The starting design was a nanobody (VHH) that sat across helices and a neighbouring strand of its target, the GAF domain of the Nif-specific regulatory protein from Rhodobacter capsulatus.

Target sequence: DPVAEVPQIFNVLSSFLDLRHGVLALLAEPGEGAGVNPYVIAATAFQRSPEAPAADVLPDAVARIVFRSGVPFVSFDLAAEFGAEAVPKRLRDAGQTLIAVPLRDPERSHFVLGVLAAYRSHDHNRSGFSDADVRVLTMVASLLEQAL

Starting nanobody: QVQLVESGGGLVQAGGSLRLSCAASGFTGSIIMMAWYRQAPGKQRELVAAIFDWGMTYYADFVKGRFTISRGNAKNTVYLQMNSLSVEDTAVYYCATIIPIPDEPLRLYWGQGTQVTVSS

Predicted structure:
């Protein structure tokens, strides 16, 4: 059951990558208007939040960029780059570095099924995500793709 | 190397207008997003307006219909038409873009900024 494993995966990633928060967002419904309507599974570590609003955990602009491009996105300072409102409310006590990677359809590699995102708080670790960090998160996303 | 060059800044009286331009170069892919940000002294940088390759535009609440973002005929140019300027609009304005670079994650690339000063 890959959905049941997601909190444990974030626990491991949190320890390894110094993460404050993690998000797994999957497409909830196909093709509604111009928007993206992800279903948020993610929680920091210990909780799943299937009813949590996606905007509280993953900025709309970031989600759309990753869903449309199929390419990882990184931001050193999310508030500076996308505005304070883009940062989830409970993460606004500090600056946030964000990485977001796509989850792809195994049979249609250009089709993005979801986004795996991670936040690192500046008050704990001000380093941006390195190329190695991007590769680790991309690898985790690839494993999740196969389990879904 | 991605380069963003802003122009069009300067001194203008309140109620006046300015048009900022930004030209992007040093890449081969299509630009996903072009945007204008501003930073007033002692304040955080804030998004002013964005235009995306799928046609969507975004404007910050403080714009209140006074500014218009647009792309030029050349795909790599973005403009910000600023009307009805007030002293609160005084800031350094930065062009920013999201550009796909092969084998790299997407990120914002920034210009050096252009000063806009609105006198009362």
């Amino acid at each position: 059951d890959p959905v049941a494993e997601v909190p444990q995966i974030f626990n491991v990633l949190s320890s390894f990558l110094d993460l404050r928060h993690g998000v797994l967002a999957l497409l909830a419904e196909p093709g509604e208007g111009a928007g993206v309507n992800p279903y948020v599974i993610a929680a920091t570590a210990f909780q799943r939040s299937p009813e949590a609003p996606a905007a509280d955990v993953l900025p709309d602009a970031v989600a759309r960029i990753v869903f449309r491009s199929g390419v990882p996105f990184v931001s050193f300072d999310l508030a500076a780059e996308f505005g304070a409102e883009a940062v989830p409310k409970r993460l606004r006590d500090a600056g946030q570095t964000l990485i977001a990677v796509p989850l792809r359809d195994p049979e249609r590699s250009h089709f993005v099924l979801g986004v795996l995102a991670a936040y690192r708080s500046h008050d704990h670790n001000r380093s941006g995500f390195s190329d190695a960090d991007v590769r680790v998160l991309t690898m985790v996303a690839s494993l999740l793709e196969q389990a879904l | 190397q991605v380069q963003l060059v802003e122009s069009g800044g300067g001194l203008v009286q309140a109620g006046g207008s300015l048009r900022l331009s930004c030209a992007a170069s040093g890449f081969t892919g299509s630009i996903i997003m072009m945007a204008w940000y501003r930073q007033a002294p002692g304040k955080q940088r804030e998004l002013v307006a964005a235009i995306f390759d799928w046609g969507m535009t975004y404007y910050a609440d403080f714009v209140k219909g006074r500014f218009t973002i647009s792309r030029g005929n050349a795909k790599n140019t973005v403009y910000l038409q600023m009307n009805s300027l007030s002293v609160e609009d005084t800031a350094v304005y930065y062009c920013a873009t999201i550009i796909p670079i092969p084998d790299e994650p997407l990120r914002l690339y920034w210009g050096q900024g252009t000063q806009v000063t609105v006198s009362s």

Every structure and binding outcome here was computed, and none was tested by experiment. Numbering runs sequentially along each chain and follows no antibody scheme.

In CDR2, Phe52 rested on target Ile65, Asp53 formed a salt bridge with target Arg68, and Trp54 lay across Arg64, Ile65 and Arg68 of that target helix. In CDR3, Ile98, Pro105 and Leu106 covered the target's hydrophobic stretch from Val71 to Val74. Binder Leu108 and framework Tyr37 leaned on target Glu81, with Tyr37 also hydrogen-bonding to its backbone. Each variant was made from and compared with the reference, the best design so far, beginning with this one.

M56K put a positive charge in place of a CDR2 methionine that had no steady target contact. The prediction for M56K was a slight regression from the reference. The model could not place this variant reliably. Repulsion from nearby target Arg64 was possible, but no contact established it.

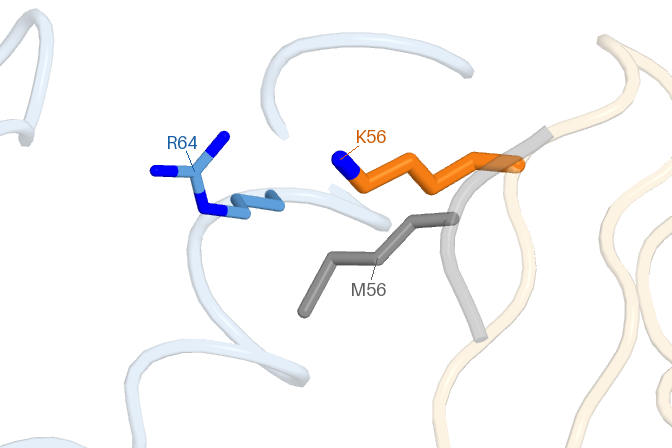
M56K is shown with target Arg64, with the old side chain gray, the new one orange and target residues blue. Here and below, any dashes link polar atoms that lie close in one sampled model; a bond that most other predictions lack is treated as absent in the text.

F52Y+M56E+I98F changed the same methionine along with binder Phe52, which touched target Ile65, and Ile98, which touched target Phe73. With these replacements in place, the nanobody was predicted to bind more loosely. Its position was uncertain. Two contacting side chains had grown and may have crowded the interface, though no single replacement could be blamed.

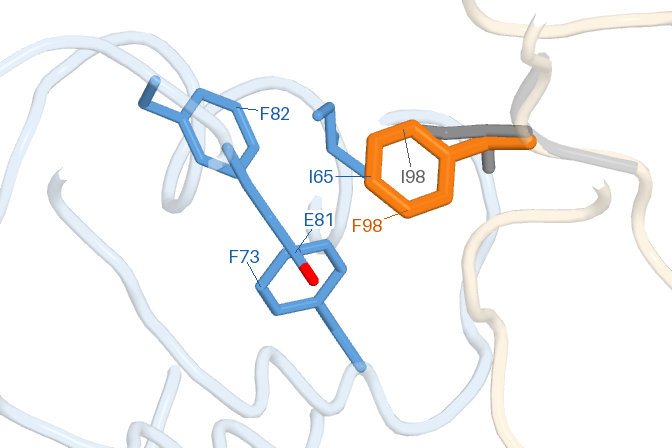
I98F is shown with target Ile65, Phe73, Glu81 and Phe82.

L106I altered the CDR3 leucine whose side chain met target Val71 and Phe73 and whose backbone hydrogen-bonded to those of target Pro72 and Val74. Predicted binding with L106I worsened. No dependable complex emerged. Isoleucine is similarly hydrophobic but branches closer to the backbone, so this site probably depended on leucine's shape.

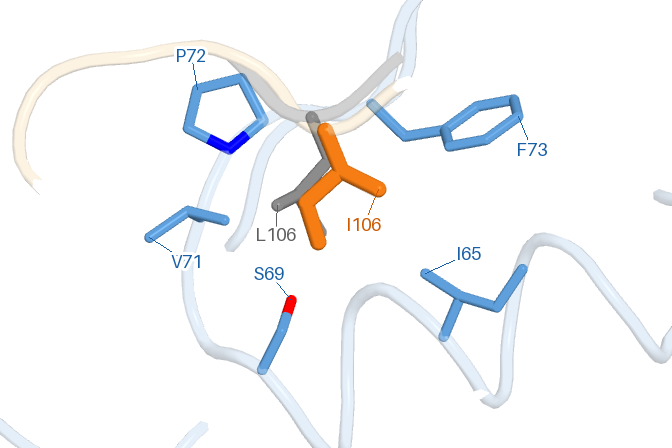
L106I is shown with target Ile65, Ser69, Val71, Pro72 and Phe73.

I98L+R107K replaced binder Ile98, which lay against target Phe73, and Arg107, which grazed target Phe73 and Val74. On this prediction, the pair would make binding weaker. The modelled nanobody moved elsewhere without settling convincingly. Both replacements kept their chemical class, suggesting that shape mattered at one position or both.

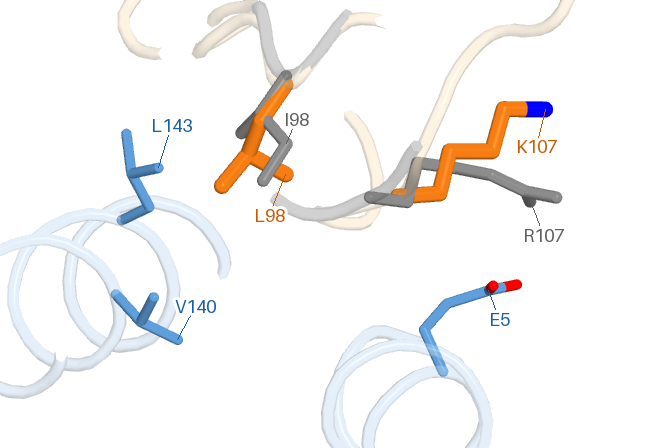
I98L+R107K is shown with target Glu5, Val140 and Leu143, with the old binder laid onto the new pose.

S30I+L106D+R107K changed CDR1 Ser30, which had no regular partner, and binder Leu106 and Arg107, beside the target's Val71 to Val74 stretch. The computed result was a step back from the reference. No new contacts could be trusted. Burying aspartate against valine and phenylalanine would be costly, a plausible cause that this variant did not isolate.

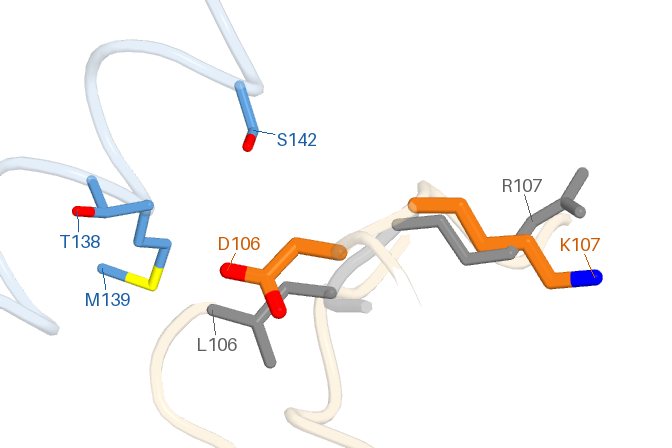
L106D+R107K is shown with target Thr138, Met139 and Ser142, with the old binder superimposed on the new pose.

P100E+D103G replaced two CDR3 residues, neither in steady contact with the target. Once these were changed, the nanobody was expected to bind about as before, and the reference stayed. Binder Glu100 brushed target Val71, Gly103 remained free, and binder Trp110 came to rest on target Glu81. The two edited positions seemed tolerant, perhaps because they lay at the margin of the interface.

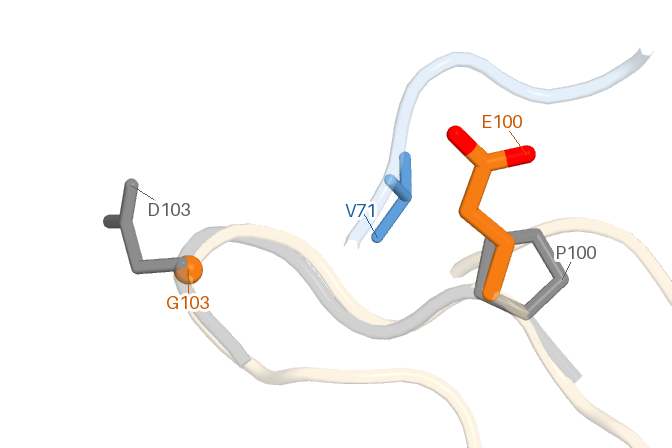
P100E+D103G is shown with target Val71.

P105I+L108K replaced the binder proline lying on target Pro72 and Val74 and the leucine lying on target Glu81. Modelled binding with this pair worsened. Lysine might have paired with the glutamate, but the model gave no reliable arrangement to support that. Losing proline's rigidity may have disturbed the backbone pairing of neighbouring binder Leu106.

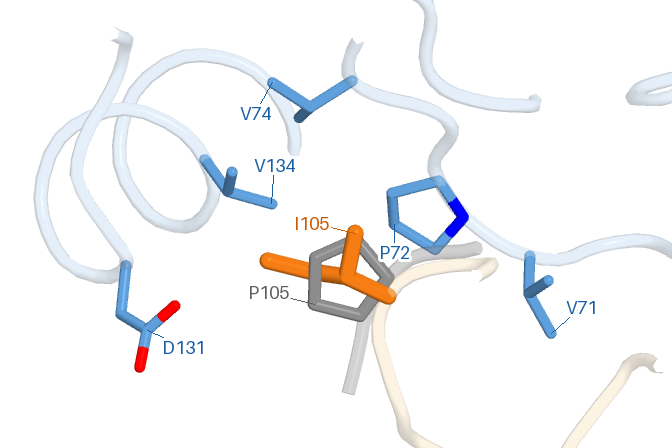
P105I is shown with target Val71, Pro72, Val74, Asp131 and Val134.

E104I put a hydrophobic side chain in place of a CDR3 glutamate that only skimmed target Val71. By the calculation, E104I would make binding weaker. The nanobody's placement became doubtful, which the loss of so light a contact did not explain.

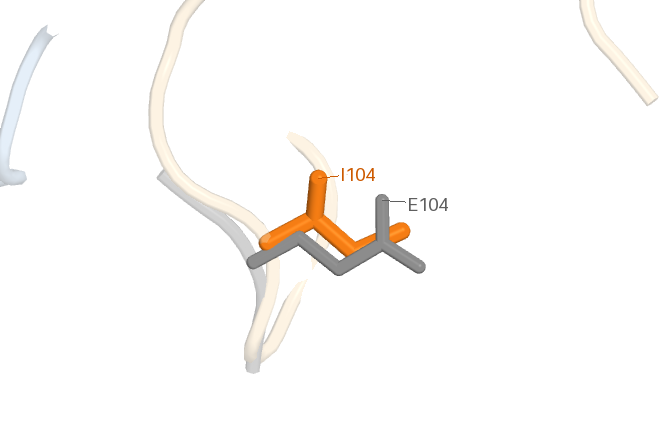
E104I is shown with no target residue close enough to be drawn.

D53W+P105W introduced tryptophans at binder Asp53, the partner of target Arg68, and Pro105, which covered target Pro72 and Val74. The prediction was a regression from the reference. There was no well-defined complex. Losing the salt bridge or forcing a bulky ring into proline's place could each have contributed.

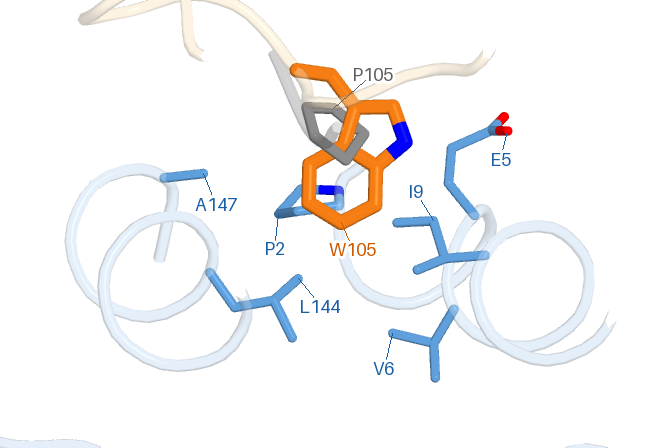
P105W is shown with target Pro2, Glu5, Val6, Ile9, Leu144 and Ala147, with the old binder overlaid on the new pose.

D53W+E104P+L108H changed binder residues that had, respectively, paired with target Arg68, grazed Val71 and leaned on Glu81. Carrying all three, the nanobody was predicted to hold the target more loosely. Its position was unresolved. The missing charge pair was again a candidate, as was a CDR3 backbone constrained by another proline.

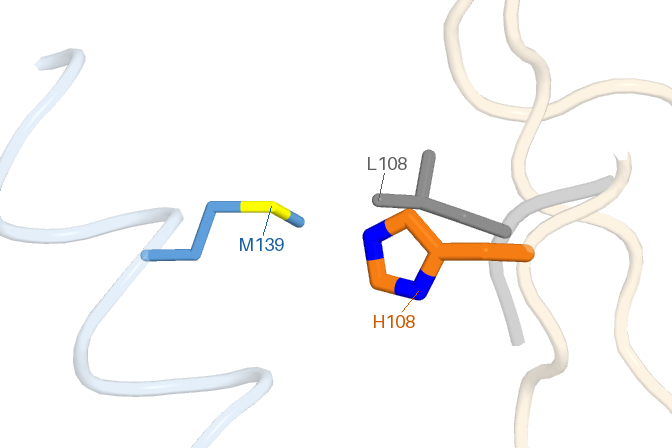
L108H is shown with target Met139, with the old binder laid onto the new pose.

M33E+I99L altered Met33 in CDR1 and Ile99 in CDR3, neither of which consistently touched the target. Computed binding with M33E+I99L worsened. The model offered no secure placement, and the old contacts gave no explanation. One possibility was that the added negative charge suited the target's acidic surface around Glu81 poorly.

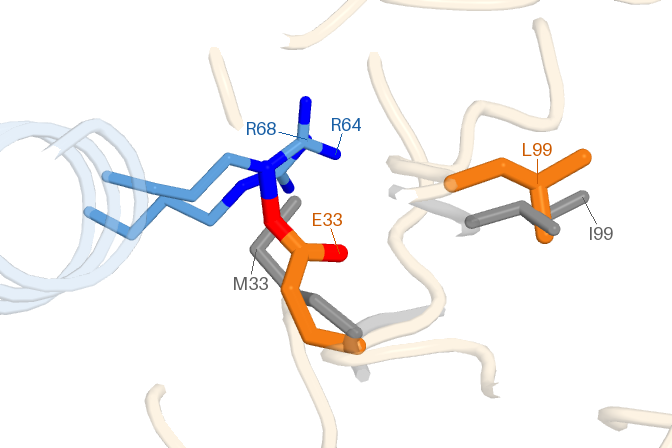
M33E+I99L is shown with target Arg64 and Arg68, with the old binder superimposed on the new pose.

M33R+Y58K altered binder Met33 and CDR2 Tyr58, which likewise lacked a steady partner. On this prediction, the pair would make binding far stronger, and the variant became the reference. Binder Arg33 hydrogen-bonded to the backbone of target Glu81 and lay against target Phe82, while binder Lys58 formed a salt bridge with target Glu85. Long, positive side chains apparently let two idle positions reach an acidic patch, although their separate shares were unknown.

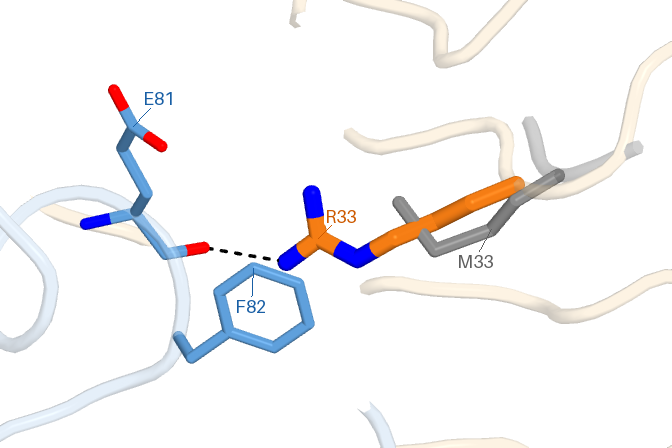
M33R is shown with target Glu81 and Phe82.

F52V+D53Y+W54Y rewrote three adjacent CDR2 residues. In the new reference, Phe52 touched target Ala61 and Phe82, Asp53 paired with target Arg68, and Trp54 covered target Arg64, Ile65 and Arg68. The computed outcome was a large regression. No credible complex remained, probably because two aromatic surfaces shrank and a salt bridge vanished at once.

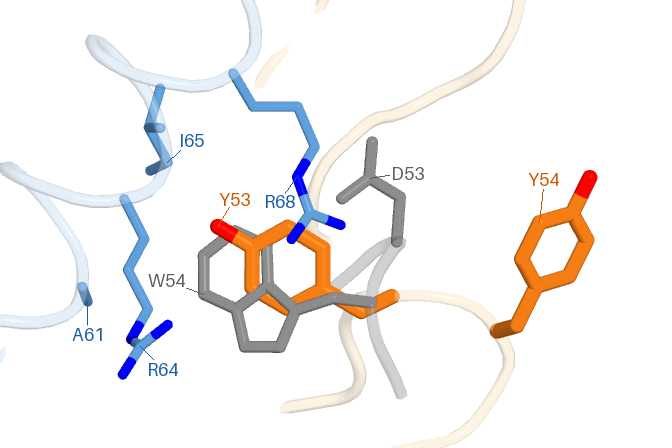
D53Y+W54Y is shown with target Ala61, Arg64, Ile65 and Arg68.

D53Q+I98Y replaced the binder aspartate paired with target Arg68 and the isoleucine on target Phe73. With both in place, the nanobody was expected to bind more loosely. Gln53 hydrogen-bonded to target Arg68, while Tyr98 met target Phe73 and Phe82 and hydrogen-bonded to Glu81. Binder Ile32 also reached target Ser69, and binder Arg107 gained contact with target Phe76 and a salt bridge to target Asp131. These additions may have failed to repay the lost charge at position 53 or the cost of accommodating tyrosine.

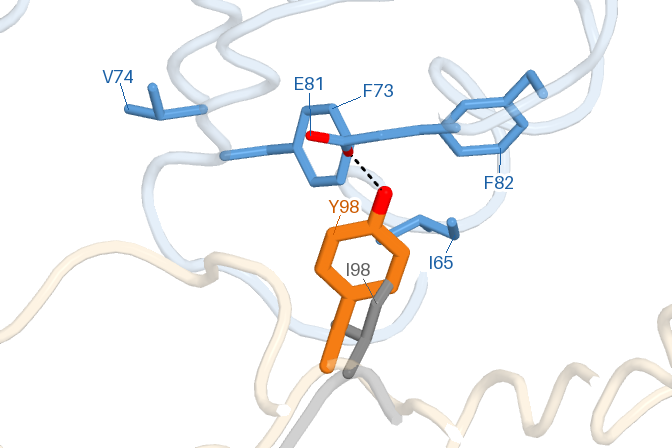
I98Y is shown with target Ile65, Phe73, Val74, Glu81 and Phe82.

W54Y+K58L changed the binder tryptophan spanning target Arg64, Ile65 and Arg68 and the lysine paired with target Glu85. Predicted binding with this pair worsened greatly. Tyr54 kept both arginines but lost Ile65, and Leu58 merely brushed target Ala61. Binder Ile32 also left target Ile65, while binder Tyr37, Phe52 and Leu108 picked up target Ala80, Ile65 and Phe73, respectively. The smaller ring, the missing salt bridge or both probably outweighed those gains.

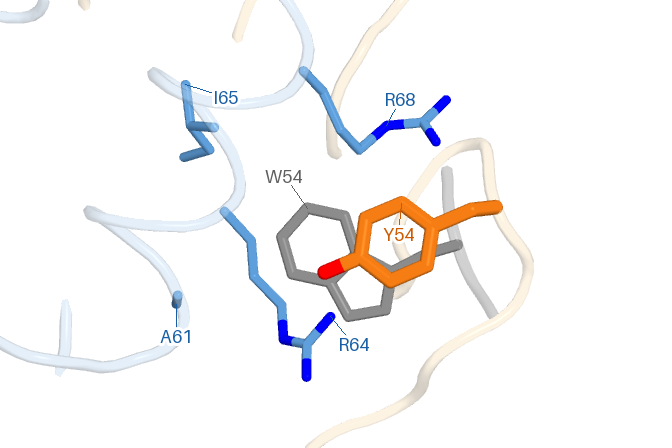
W54Y is shown with target Ala61, Arg64, Ile65 and Arg68.

M56E+T57K+D103G replaced two CDR2 residues and one in CDR3, all without steady target contacts. According to the model, the combination would make binding stronger, and it became the reference. Binder Glu56 lightly touched target Arg64, Lys57 and Gly103 found no partner, and the salt bridge from binder Lys58 to target Glu85 was lost. These contacts did not readily explain the gain. Attraction to target Arg64 would fit the slight setback with M56K, but M56E had also appeared in a losing combination and was never tried alone.

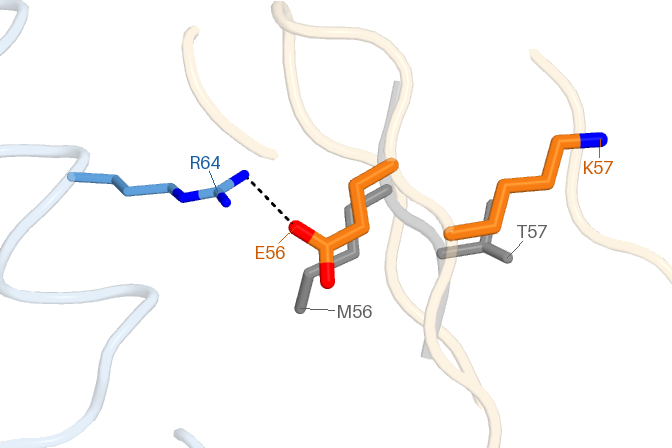
M56E+T57K is shown with target Arg64.

F52Y added a hydroxyl to the binder ring that now rested on target Ala61. The prediction for F52Y was an improvement on the reference, and it was carried forward. Tyr52 touched the same alanine, so its own contacts gave no clear reason. Binder Lys58 was again paired with target Glu85, which suggested a subtle change in how CDR2 sat. The earlier loss with F52Y+M56E+I98F may therefore have reflected the accompanying replacements or the different background.

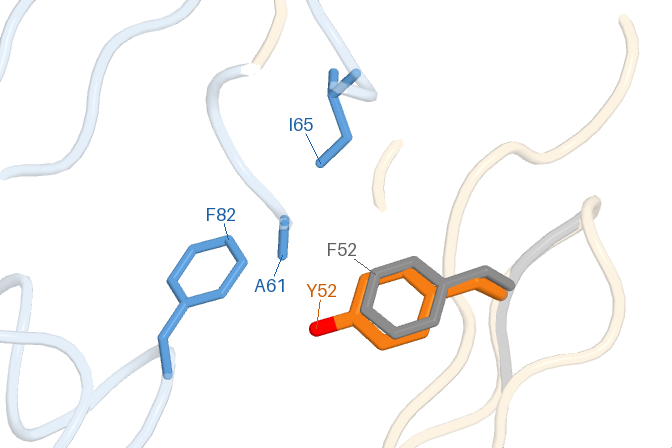
F52Y is shown with target Ala61, Ile65 and Phe82.

W54R+K58N+R107W changed three contacting binder residues. Trp54 covered target Arg64, Ile65 and Arg68, Lys58 bonded to target Glu85 and the backbone of Phe82, and Arg107 lay on target Val74. Once these were replaced, the nanobody was predicted to bind far more loosely. It could not be positioned with confidence. Setting arginine against two target arginines while removing a salt bridge was a likely cause, though the new tryptophan could also have contributed.

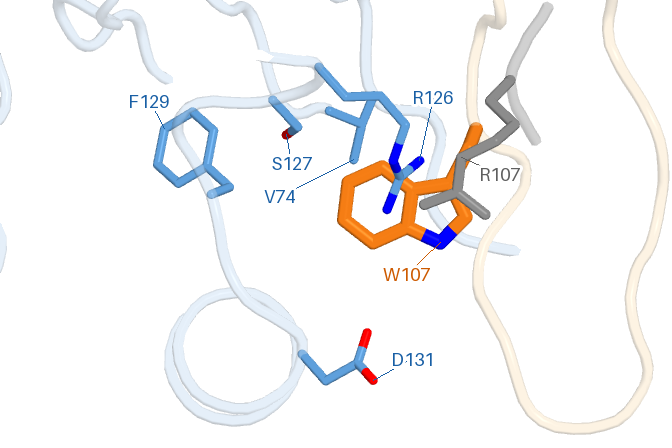
R107W is shown with target Val74, Arg126, Ser127, Phe129 and Asp131.

The best design overall carried M33R+F52Y+M56E+T57K+Y58K+D103G. It was predicted to bind far better than the start, and its interface was modelled with confidence.

Final nanobody: QVQLVESGGGLVQAGGSLRLSCAASGFTGSIIRMAWYRQAPGKQRELVAAIYDWGEKKYADFVKGRFTISRGNAKNTVYLQMNSLSVEDTAVYYCATIIPIPGEPLRLYWGQGTQVTVSS

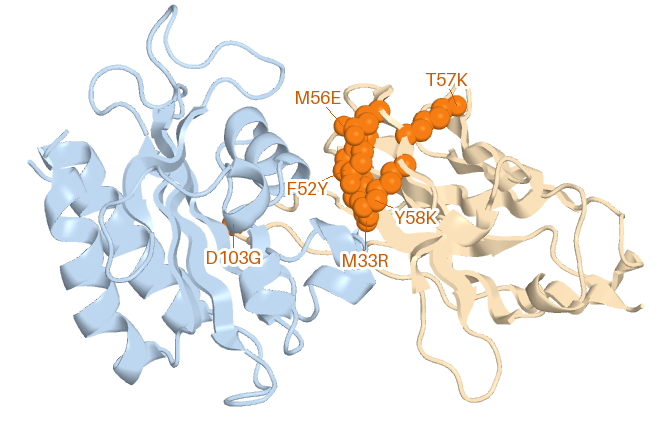
The whole final complex is shown with the target pale blue, the binder pale orange and the side chains that differ from the start as orange spheres.

The predictions favored a binder that matched three neighbouring target surfaces. On the helix from Ala61 to Arg68, they favored aromatic cover and negative charge: binder Tyr52 on target Ala61, the broad ring of Trp54 over target Arg64, Ile65 and Arg68, and Asp53 paired with target Arg68, with binder Ile32 also against Ile65. Around target Glu81, Phe82 and Glu85, they favored the long, positive binder residues Arg33 and Lys58, introduced together and flanked by Tyr37, Leu47 and Leu108. Along target Val71 to Val74, they favored keeping binder Pro105 and Leu106, with their hydrophobic fit and the leucine's backbone hydrogen bonds.

On the same evidence, the single replacements to avoid in the binder were isoleucine at 104 or 106 and, more mildly, lysine at 56. Every combination that removed binder Asp53, Trp54, Lys58, Ile98, Pro105, Arg107 or Leu108 also fared worse, even when it added contacts. Overall, the predictions favored preserving that core and placing complementary charges around its edge.